# How do you grip a bare strand beside a greasy groove?

Look at the surface first. The target is SpaK, the surface presentation of antigens protein from Pandoraea, and one stretch of it, Thr31 to Ser35, is a strand with backbone groups free to pair. Beside it lie nonpolar side chains from helices, among them Leu8, Val9, Met15 and Leu118, then two phenylalanines, Phe36 and Phe37. Charges sit close by, at Arg22 and Arg38. So a binder must satisfy a polar backbone, cover grease and live with positive charge, all at once. What chemistry belongs where?

Everything said here about binding rests on computed structure predictions, not on measurements.

The target's sequence: MNYDVATLVRNTLSMLGCDQQRVSDFDNHSTITLSFFRTPDINILEIDGNIWFHSIFDFRDFDEIKSRSNEIIKIMMTPYEWSLSRSIGLTAGNEQIEQLAVINPEYLNGRTNLCEALQDFYQHLKEIIQPS

The binder is a 92-residue miniprotein, and it begins as: RRRPGSRLREVALTIKQPVTGSDAEIQAFVDQLRAAPPIVNDLGVPFPVRRARAIRLPGGRVEVREVLGADFEEDDERADAALFSLADVIAR

Modelled complex:
Amino acid sequence: MNYDVATLVRNTLSMLGCDQQRVSDFDNHSTITLSFFRTPDINILEIDGNIWFHSIFDFRDFDEIKSRSNEIIKIMMTPYEWSLSRSIGLTAGNEQIEQLAVINPEYLNGRTNLCEALQDFYQHLKEIIQPS
Amino acid sequence: RRRPGSRLREVALTIKQPVTGSDAEIQAFVDQLRAAPPIVNDLGVPFPVRRARAIRLPGGRVEVREVLGADFEEDDERADAALFSLADVIAR
Repeated sequence: MNYDVATLVRNTLSMLGCDQQRVSDFDNHSTITLSFFRTPDINILEIDGNIWFHSIFDFRDFDEIKSRSNEIIKIMMTPYEWSLSRSIGLTAGNEQIEQLAVINPEYLNGRTNLCEALQDFYQHLKEIIQPS
Repeated sequence: RRRPGSRLREVALTIKQPVTGSDAEIQAFVDQLRAAPPIVNDLGVPFPVRRARAIRLPGGRVEVREVLGADFEEDDERADAALFSLADVIAR
């Protein structure tokens, strides 16, 4: 079974049962991007057979991060059953912060699990980037 | 009727798909996407295809990009939920 996200999307968009020919090669992977008004984009990627959620944003102020350390630690420790690592990760890159999670393949038992996982990832992203 | 002076903003779902094929086959695929009817999510919000095109990437690879979008007033609290509902329908 191919877990190509674009194939999943295309299959539900197969509008007329028309002859949709998927033109692809073996190593191509599709990306889906959700774009919101005020929240960073959420990217959905397939990497090495796994589905990733990924967002990139800037932390503008180290002192703000430091002052929220207790809150951020609690957010980072929140478990999610749909996540392969049971958590949503926060990683520092060069001049930016990345929020990421890898989806547990066993939790892809229907397309509604993807939506629930996306909603959790989005809420987690909002809590990280917004002062409360 | 909407209030005069309201600004519409777009929430969007973009699909980027690497493809192989002749230029004619790729263009036919893009044309099919452009002609597709809107996807209506479970909240009744239609998301038409706003853009579809083939983009040539480094190394001679081709990527088809398709944008499904819907417009909301800037202060409409339903916009995020509508986009999540679209993603849910698409993932089915």

In the predicted complex, the binder's first strand pairs with the target's strand through Ala12, Thr14 and Lys16, while its second helix lies over the groove. This starting design is the first incumbent.

## The first strand and what surrounds it

Take proline in place of Gln17, at the end of the binder's first strand, with leucine in place of Ala91, at the end of its second helix. Does this mutant weaken or strengthen the binder's association with the target? It is predicted to weaken it greatly, and the incumbent stays. Leu91 does gain contact with the target's Ile32. But the strands slip: Ala12 now pairs with Thr33 instead of Ser35, Thr14 loses its pairing, and Leu13 loses Leu34. Proline has no backbone NH to give, which may disturb the strand, though the two replacements are not separated.

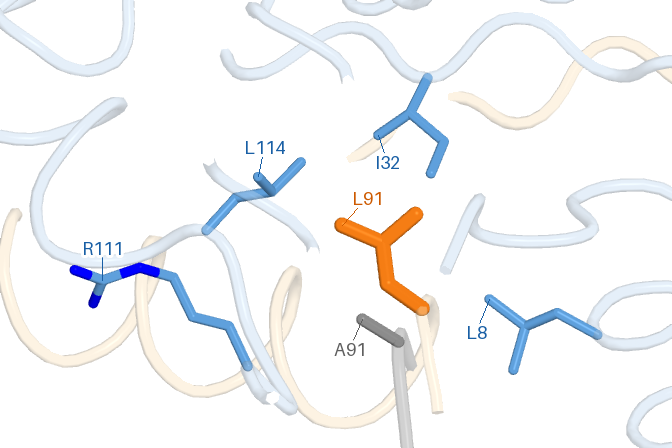
Leucine in place of Ala91, with target residues Leu8, Ile32, Arg111 and Leu114; old side chain gray, new one orange, target blue. In every panel, a dashed line is a polar contact in that particular model; some don't hold up in repeat predictions, and the text doesn't count them.

Now four replacements together: serine in place of Leu13, histidine in place of Pro18, methionine in place of Gly21 and methionine in place of Ile39. Does predicted binding rise? No, it falls steeply, and the model no longer places the binder with confidence. In the incumbent, Leu13 covers the target's Ile32 and Leu34, Pro18 rests on His29, and Ile39 meets Met15; Gly21, in a loop, has no steady contact. Small, polar serine probably leaves the grease around Leu13 poorly covered, but no single replacement can be blamed.

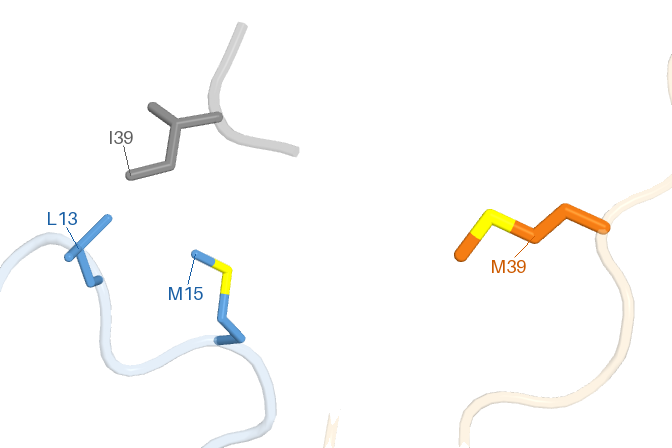
Methionine in place of Ile39, laid onto the earlier design's pose, with target residues Leu13 and Met15.

## The second helix over the phenylalanines

Consider methionine in place of Phe29, phenylalanine in place of Leu83, asparagine in place of Phe84 and asparagine in place of Asp88. True or false: this mutant no longer binds as well as the incumbent? True, by prediction, and the drop is large, with no trustworthy placement left. Phe84 had touched the target's Phe36, Leu118, Gln119 and Tyr122, and Leu83 had covered Leu34 and Phe36. Polar asparagine is a poor substitute for an aromatic ring in such company, which may be part of the trouble; Phe29 and Asp88 had little contact to lose.

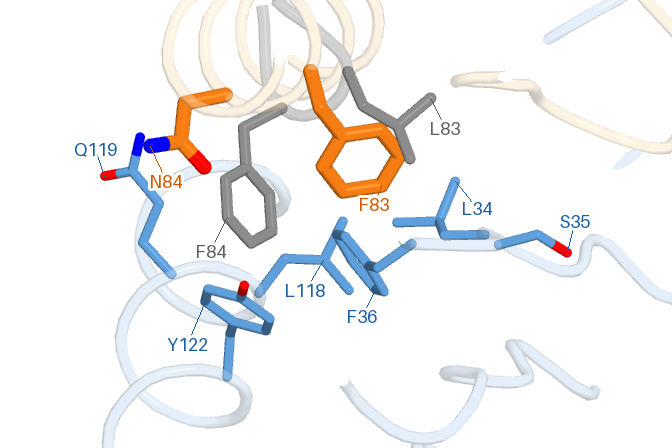
Asparagine in place of Phe84 and phenylalanine in place of Leu83, laid onto the earlier design's pose, with target residues Leu34, Ser35, Phe36, Leu118, Gln119 and Tyr122.

## Side chains between the paired strands

Here is a cleaner question, a single replacement: glutamine in place of Leu13. Is it neutral as far as binding goes? No, it is predicted to be strongly detrimental, and the modelled complex loses its confident arrangement. Leu13 is the strand residue that covers the target's Ile32 and Leu34. Glutamine is of similar length but polar, so the likely cost is burying an amide against nonpolar side chains.

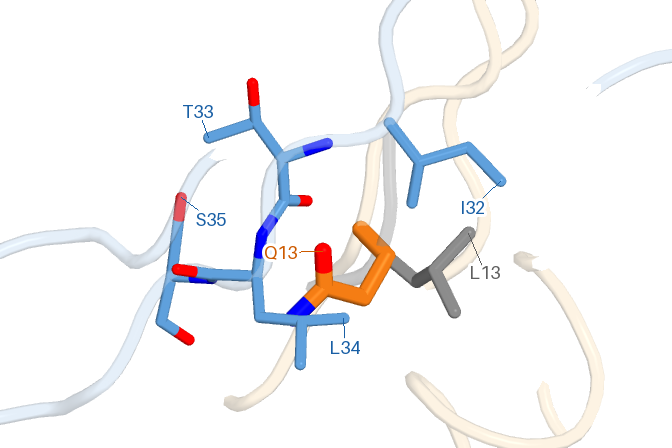
Glutamine in place of Leu13, laid onto the earlier design's pose, with target residues Ile32, Thr33, Leu34 and Ser35.

Move two residues along the same strand and put glutamic acid in place of Ile15. Would this mutant outperform the incumbent? The prediction says no: it underperforms badly, again without a confident pose. Ile15 makes only light contact with the target's Thr31 and Ile32, so few contacts are at stake. A negative charge beside nonpolar neighbors is the probable problem.

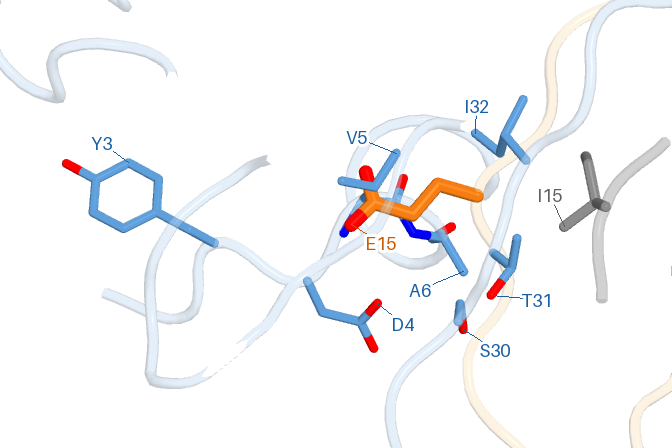
Glutamic acid in place of Ile15, laid onto the earlier design's pose, with target residues Tyr3, Asp4, Val5, Ala6, Ser30, Thr31 and Ile32.

If polarity hurts at residue 13, what about an aromatic ring? Try tyrosine in place of Leu13, alongside methionine in place of Phe29, methionine in place of Pro37 and glycine in place of Asp88. Is the association weaker or stronger? Much weaker, the model expects, and the binder's position becomes uncertain. Tyrosine is bulkier than leucine and carries a hydroxyl, so it may not fit over Ile32 and Leu34 of the target. Still, three other replacements came with it, and glycine can loosen a helix.

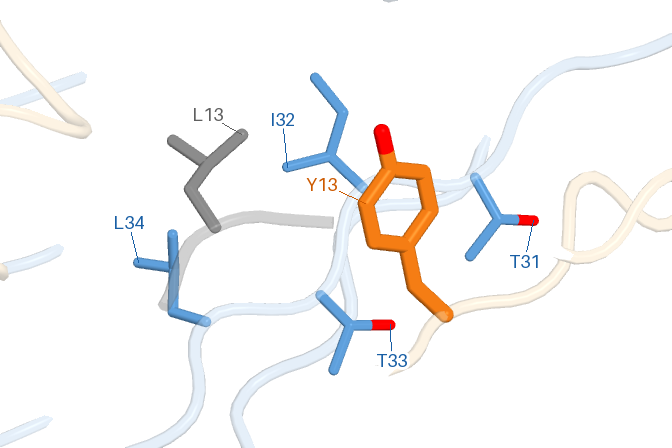
Tyrosine in place of Leu13, laid onto the earlier design's pose, with target residues Thr31, Ile32, Thr33 and Leu34.

## The loop and the second helix

What happens with methionine in place of Thr20, tryptophan in place of Gly21, leucine in place of Asp88 and glutamine in place of Ala91? Determine whether binding rises. It is predicted to fall, and far, with no dependable pose. Thr20 and Gly21 lie in the loop after the first strand and have no steady contact with the target; Asp88 and Ala91 on the helix make only slight ones. The contacts therefore do not explain the size of the loss.

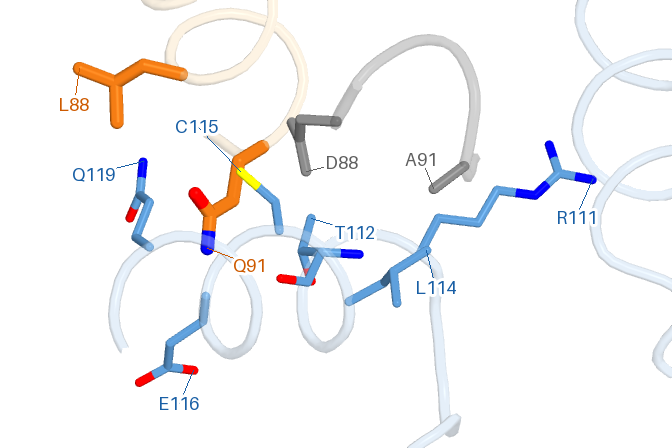
Leucine in place of Asp88 and glutamine in place of Ala91, laid onto the earlier design's pose, with target residues Arg111, Thr112, Leu114, Cys115, Glu116 and Gln119.

Keep tryptophan in place of Gly21, but pair it with aspartic acid in place of Leu83. True or false: the binder no longer binds as well as the incumbent? True, according to the prediction, by a wide margin, and the pose is lost. Leu83 sits on the target's Leu34 and Phe36, where a charged carboxylate is a poor match. That is a plausible cause, though the tryptophan may share it.

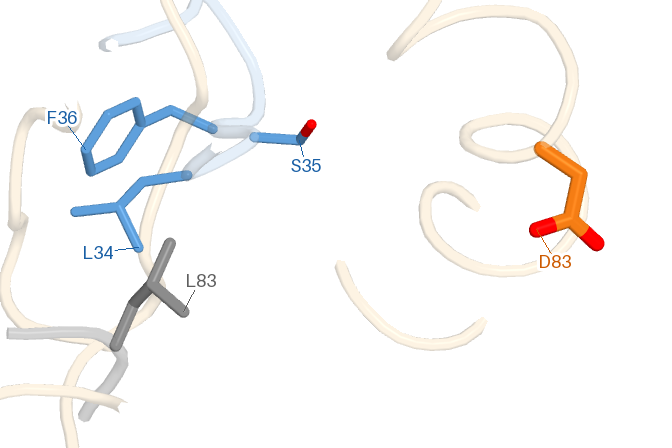
Aspartic acid in place of Leu83, laid onto the earlier design's pose, with target residues Leu34, Ser35 and Phe36.

One turn further along the helix, put proline in place of Ala87, alone. Is that a neutral change? No, the computed effect is severely detrimental, and no confident pose survives. Ala87 touches the target's Leu34, but the contact is probably not the main issue: proline inside a helix breaks its hydrogen bonding and tends to kink it.

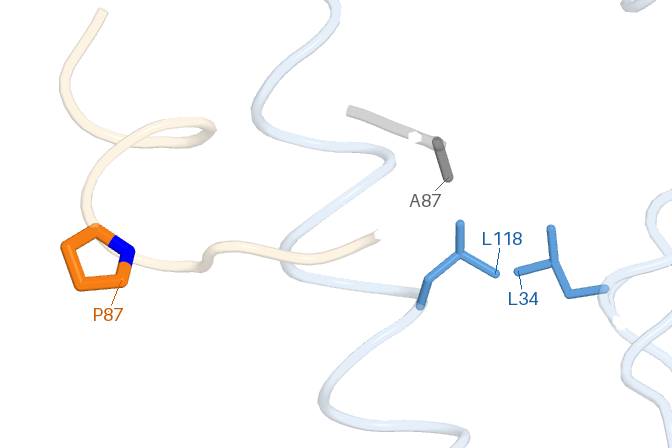
Proline in place of Ala87, laid onto the earlier design's pose, with target residues Leu34 and Leu118.

Back to the loop, with phenylalanine in place of Thr20 and nothing else. Would it outperform the incumbent? It is expected to underperform by far, and the placement again becomes unreliable. Thr20 has no steady contact with the target, so the contacts offer no explanation. A large, greasy ring may simply suit this loop badly.

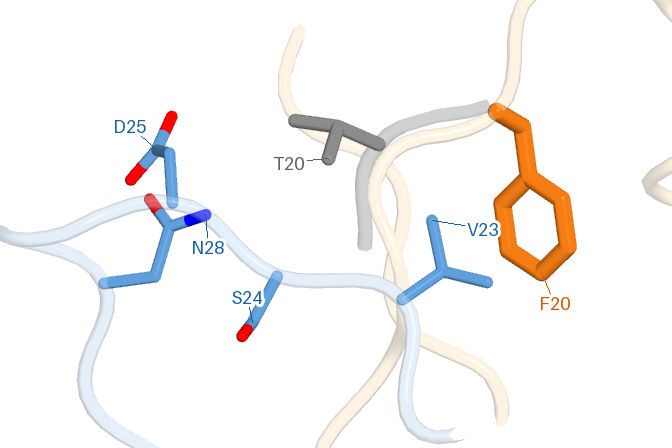
Phenylalanine in place of Thr20, laid onto the earlier design's pose, with target residues Val23, Ser24, Asp25 and Asn28.

## The end of the strand and the groove

Lys16 pairs with the target's Thr31 through its backbone. Put arginine in place of Lys16: is the association weakened or strengthened? Strengthened, the model predicts, and this mutant becomes the incumbent. The backbone pairing remains, and Arg16 adds a hydrogen bond to the target's Thr33. Arginine keeps the positive charge and has more hydrogen-bonding groups than lysine, which may be the advantage.

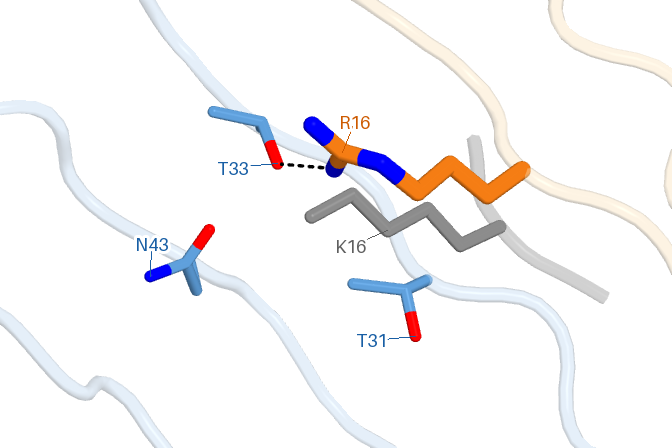
Arginine in place of Lys16, with target residues Thr31, Thr33 and Asn43.

Suppose we add grease widely: isoleucine in place of Arg9, isoleucine in place of Glu25, leucine in place of Gln32 and tyrosine in place of Ala91. Does binding rise? No, it is predicted to fall heavily, so the Arg16 design remains the incumbent. Yet there are new contacts: Ile9 reaches the target's Ile32 and Leu34, Leu32 meets Leu8 and Thr12, and Tyr91 touches Ile32, Ile44, Ile51 and Leu114. On the other side, Arg9's hydrogen bond to the backbone of Phe37 disappears, and Val11 and Ala79 lose Phe37. Perhaps nonpolar contact does not repay that loss; the mixture cannot say which replacement matters.

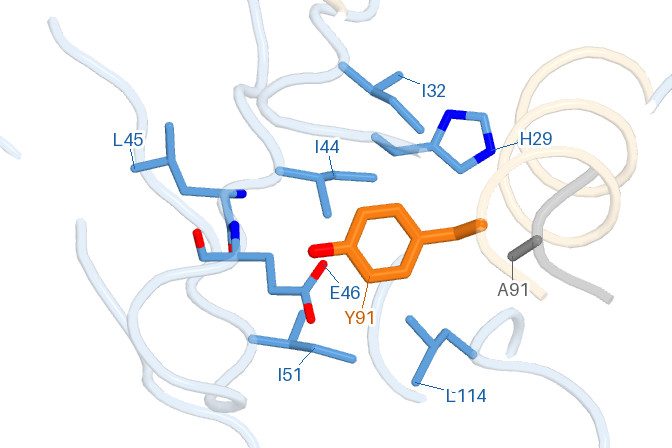
Tyrosine in place of Ala91, with target residues His29, Ile32, Ile44, Leu45, Glu46, Ile51 and Leu114.

Now leucine in place of Arg16, with leucine in place of Ile90 near the end of the second helix. True or false: the binder no longer binds as well as the incumbent? False; it is predicted to bind better, and both replacements are carried forward. Leu16 keeps the backbone pairing with Thr31 but gives up the hydrogen bond to Thr33. Leu90 settles on the target's Val9, and binder residues Val11, Phe72 and Asp80 gain contact with Phe36 or Phe37. Better nonpolar cover may outweigh the lost polar contact, but the pair is not separated.

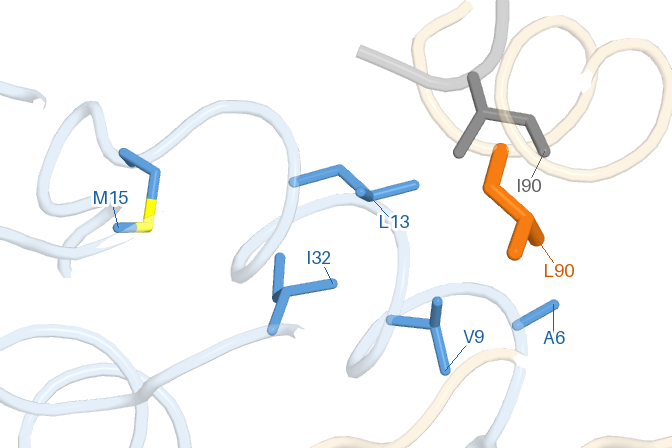
Leucine in place of Ile90, with target residues Ala6, Val9, Leu13, Met15 and Ile32.

## Polar contacts around the groove

In the incumbent, Asp80 on the second helix hydrogen-bonds to the target's Tyr122 and to the backbone of Phe37 and Arg38. Put leucine in its place, and isoleucine in place of Phe29. Is this neutral? No, the prediction is strongly detrimental, and confidence in the pose goes. Leucine cannot make those hydrogen bonds, nor offer a negative charge near Arg38, a likely cause. Phe29 had no steady contact with the target, though its replacement is not excluded.

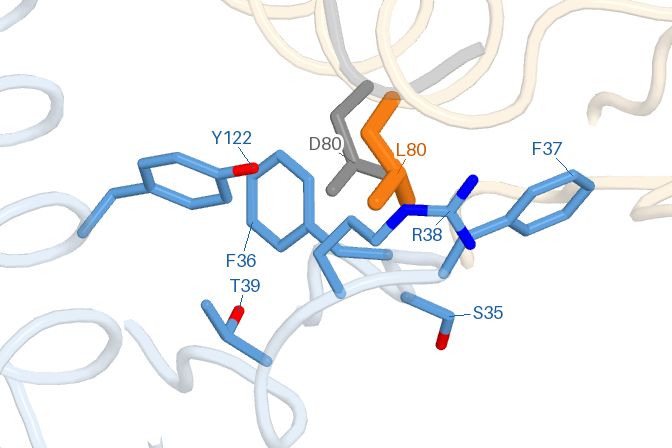
Leucine in place of Asp80, laid onto the earlier design's pose, with target residues Ser35, Phe36, Phe37, Arg38, Thr39 and Tyr122.

Next come arginine in place of Leu16, glutamic acid in place of Gln32, valine in place of Ala87 and arginine in place of Asp88. Would this mutant outperform the incumbent? Yes, it is predicted to, and all four replacements are kept. Glu32, on the first helix, forms a salt bridge with the target's Arg22 and hydrogen-bonds to the backbone of Asp19. Val87 covers Leu34, Cys115 and Leu118, and Arg88 rests on Cys115. Arg16 keeps the pairing with Thr31. Opposite charges at residue 32 and more nonpolar surface at 87 plausibly help, but the credit is shared.

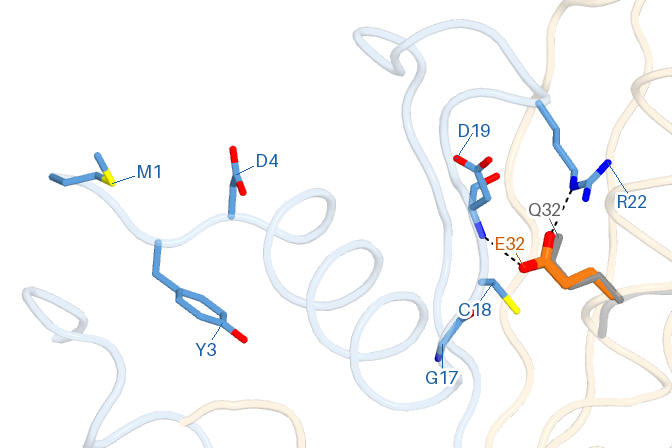
Glutamic acid in place of Gln32, with target residues Met1, Tyr3, Asp4, Gly17, Cys18, Asp19 and Arg22.

Finally, valine in place of Arg16 and methionine in place of Ala79. Weaker or stronger? Weaker, by prediction, though not drastically, so the incumbent stands. Val16 still pairs with Thr31, and Met79 still touches Phe37. What goes is Arg9's hydrogen bonding to the backbone of Phe36 and Phe37, which may account for the loss; either replacement could have caused the shift.

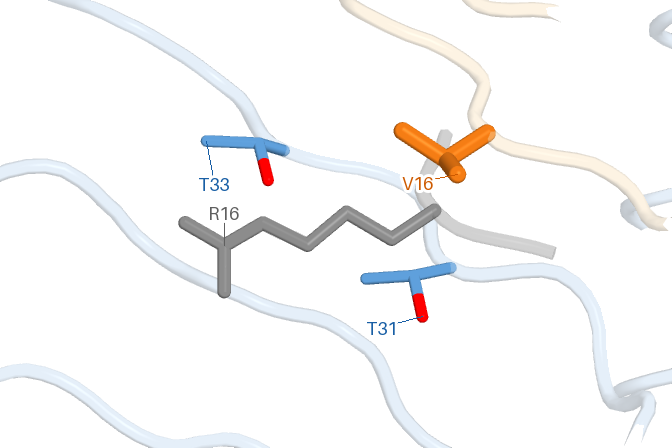
Valine in place of Arg16, with target residues Thr31 and Thr33.

The best design overall is therefore the one carrying Arg16, Glu32, Val87, Arg88 and Leu90. It is predicted to be far better than the start, with a confident interface: RRRPGSRLREVALTIRQPVTGSDAEIQAFVDELRAAPPIVNDLGVPFPVRRARAIRLPGGRVEVREVLGADFEEDDERADAALFSLVRVLAR

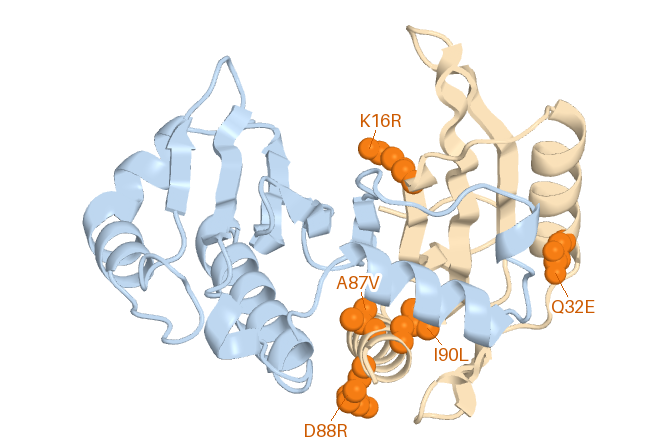
The whole final complex, target pale blue and binder pale orange, with the side chains that differ from the start as orange spheres.

## What this target wants from a binder

The predictions favor a strand that pairs with the target's Thr31, Thr33 and Ser35 through residues 16, 14 and 12. Between them, residue 13 wants leucine: glutamine alone fails there, and serine and tyrosine fail in company. Residue 15 should stay nonpolar, not acidic. Residue 16 is more forgiving. Arginine improves on lysine, and leucine appears in one improved combination, so the backbone pairing may matter more than the side chain.

On the second helix, keep Leu83 and Phe84 over the nonpolar patch and Asp80 for its hydrogen bonds. Residue 87 favors a small nonpolar side chain such as valine, never proline, and leucine seems to suit residue 90. On the first helix, an acid at 32 has Arg22 to meet. At the strand's start, Arg9 seems worth keeping for its hydrogen bonds to the target's backbone.

What to avoid? Phenylalanine at residue 20, and, with less certainty, large side chains at 21 and proline at 17. Above all, do not count greasy contacts alone: a mutant can gain several and still be predicted to bind far less well.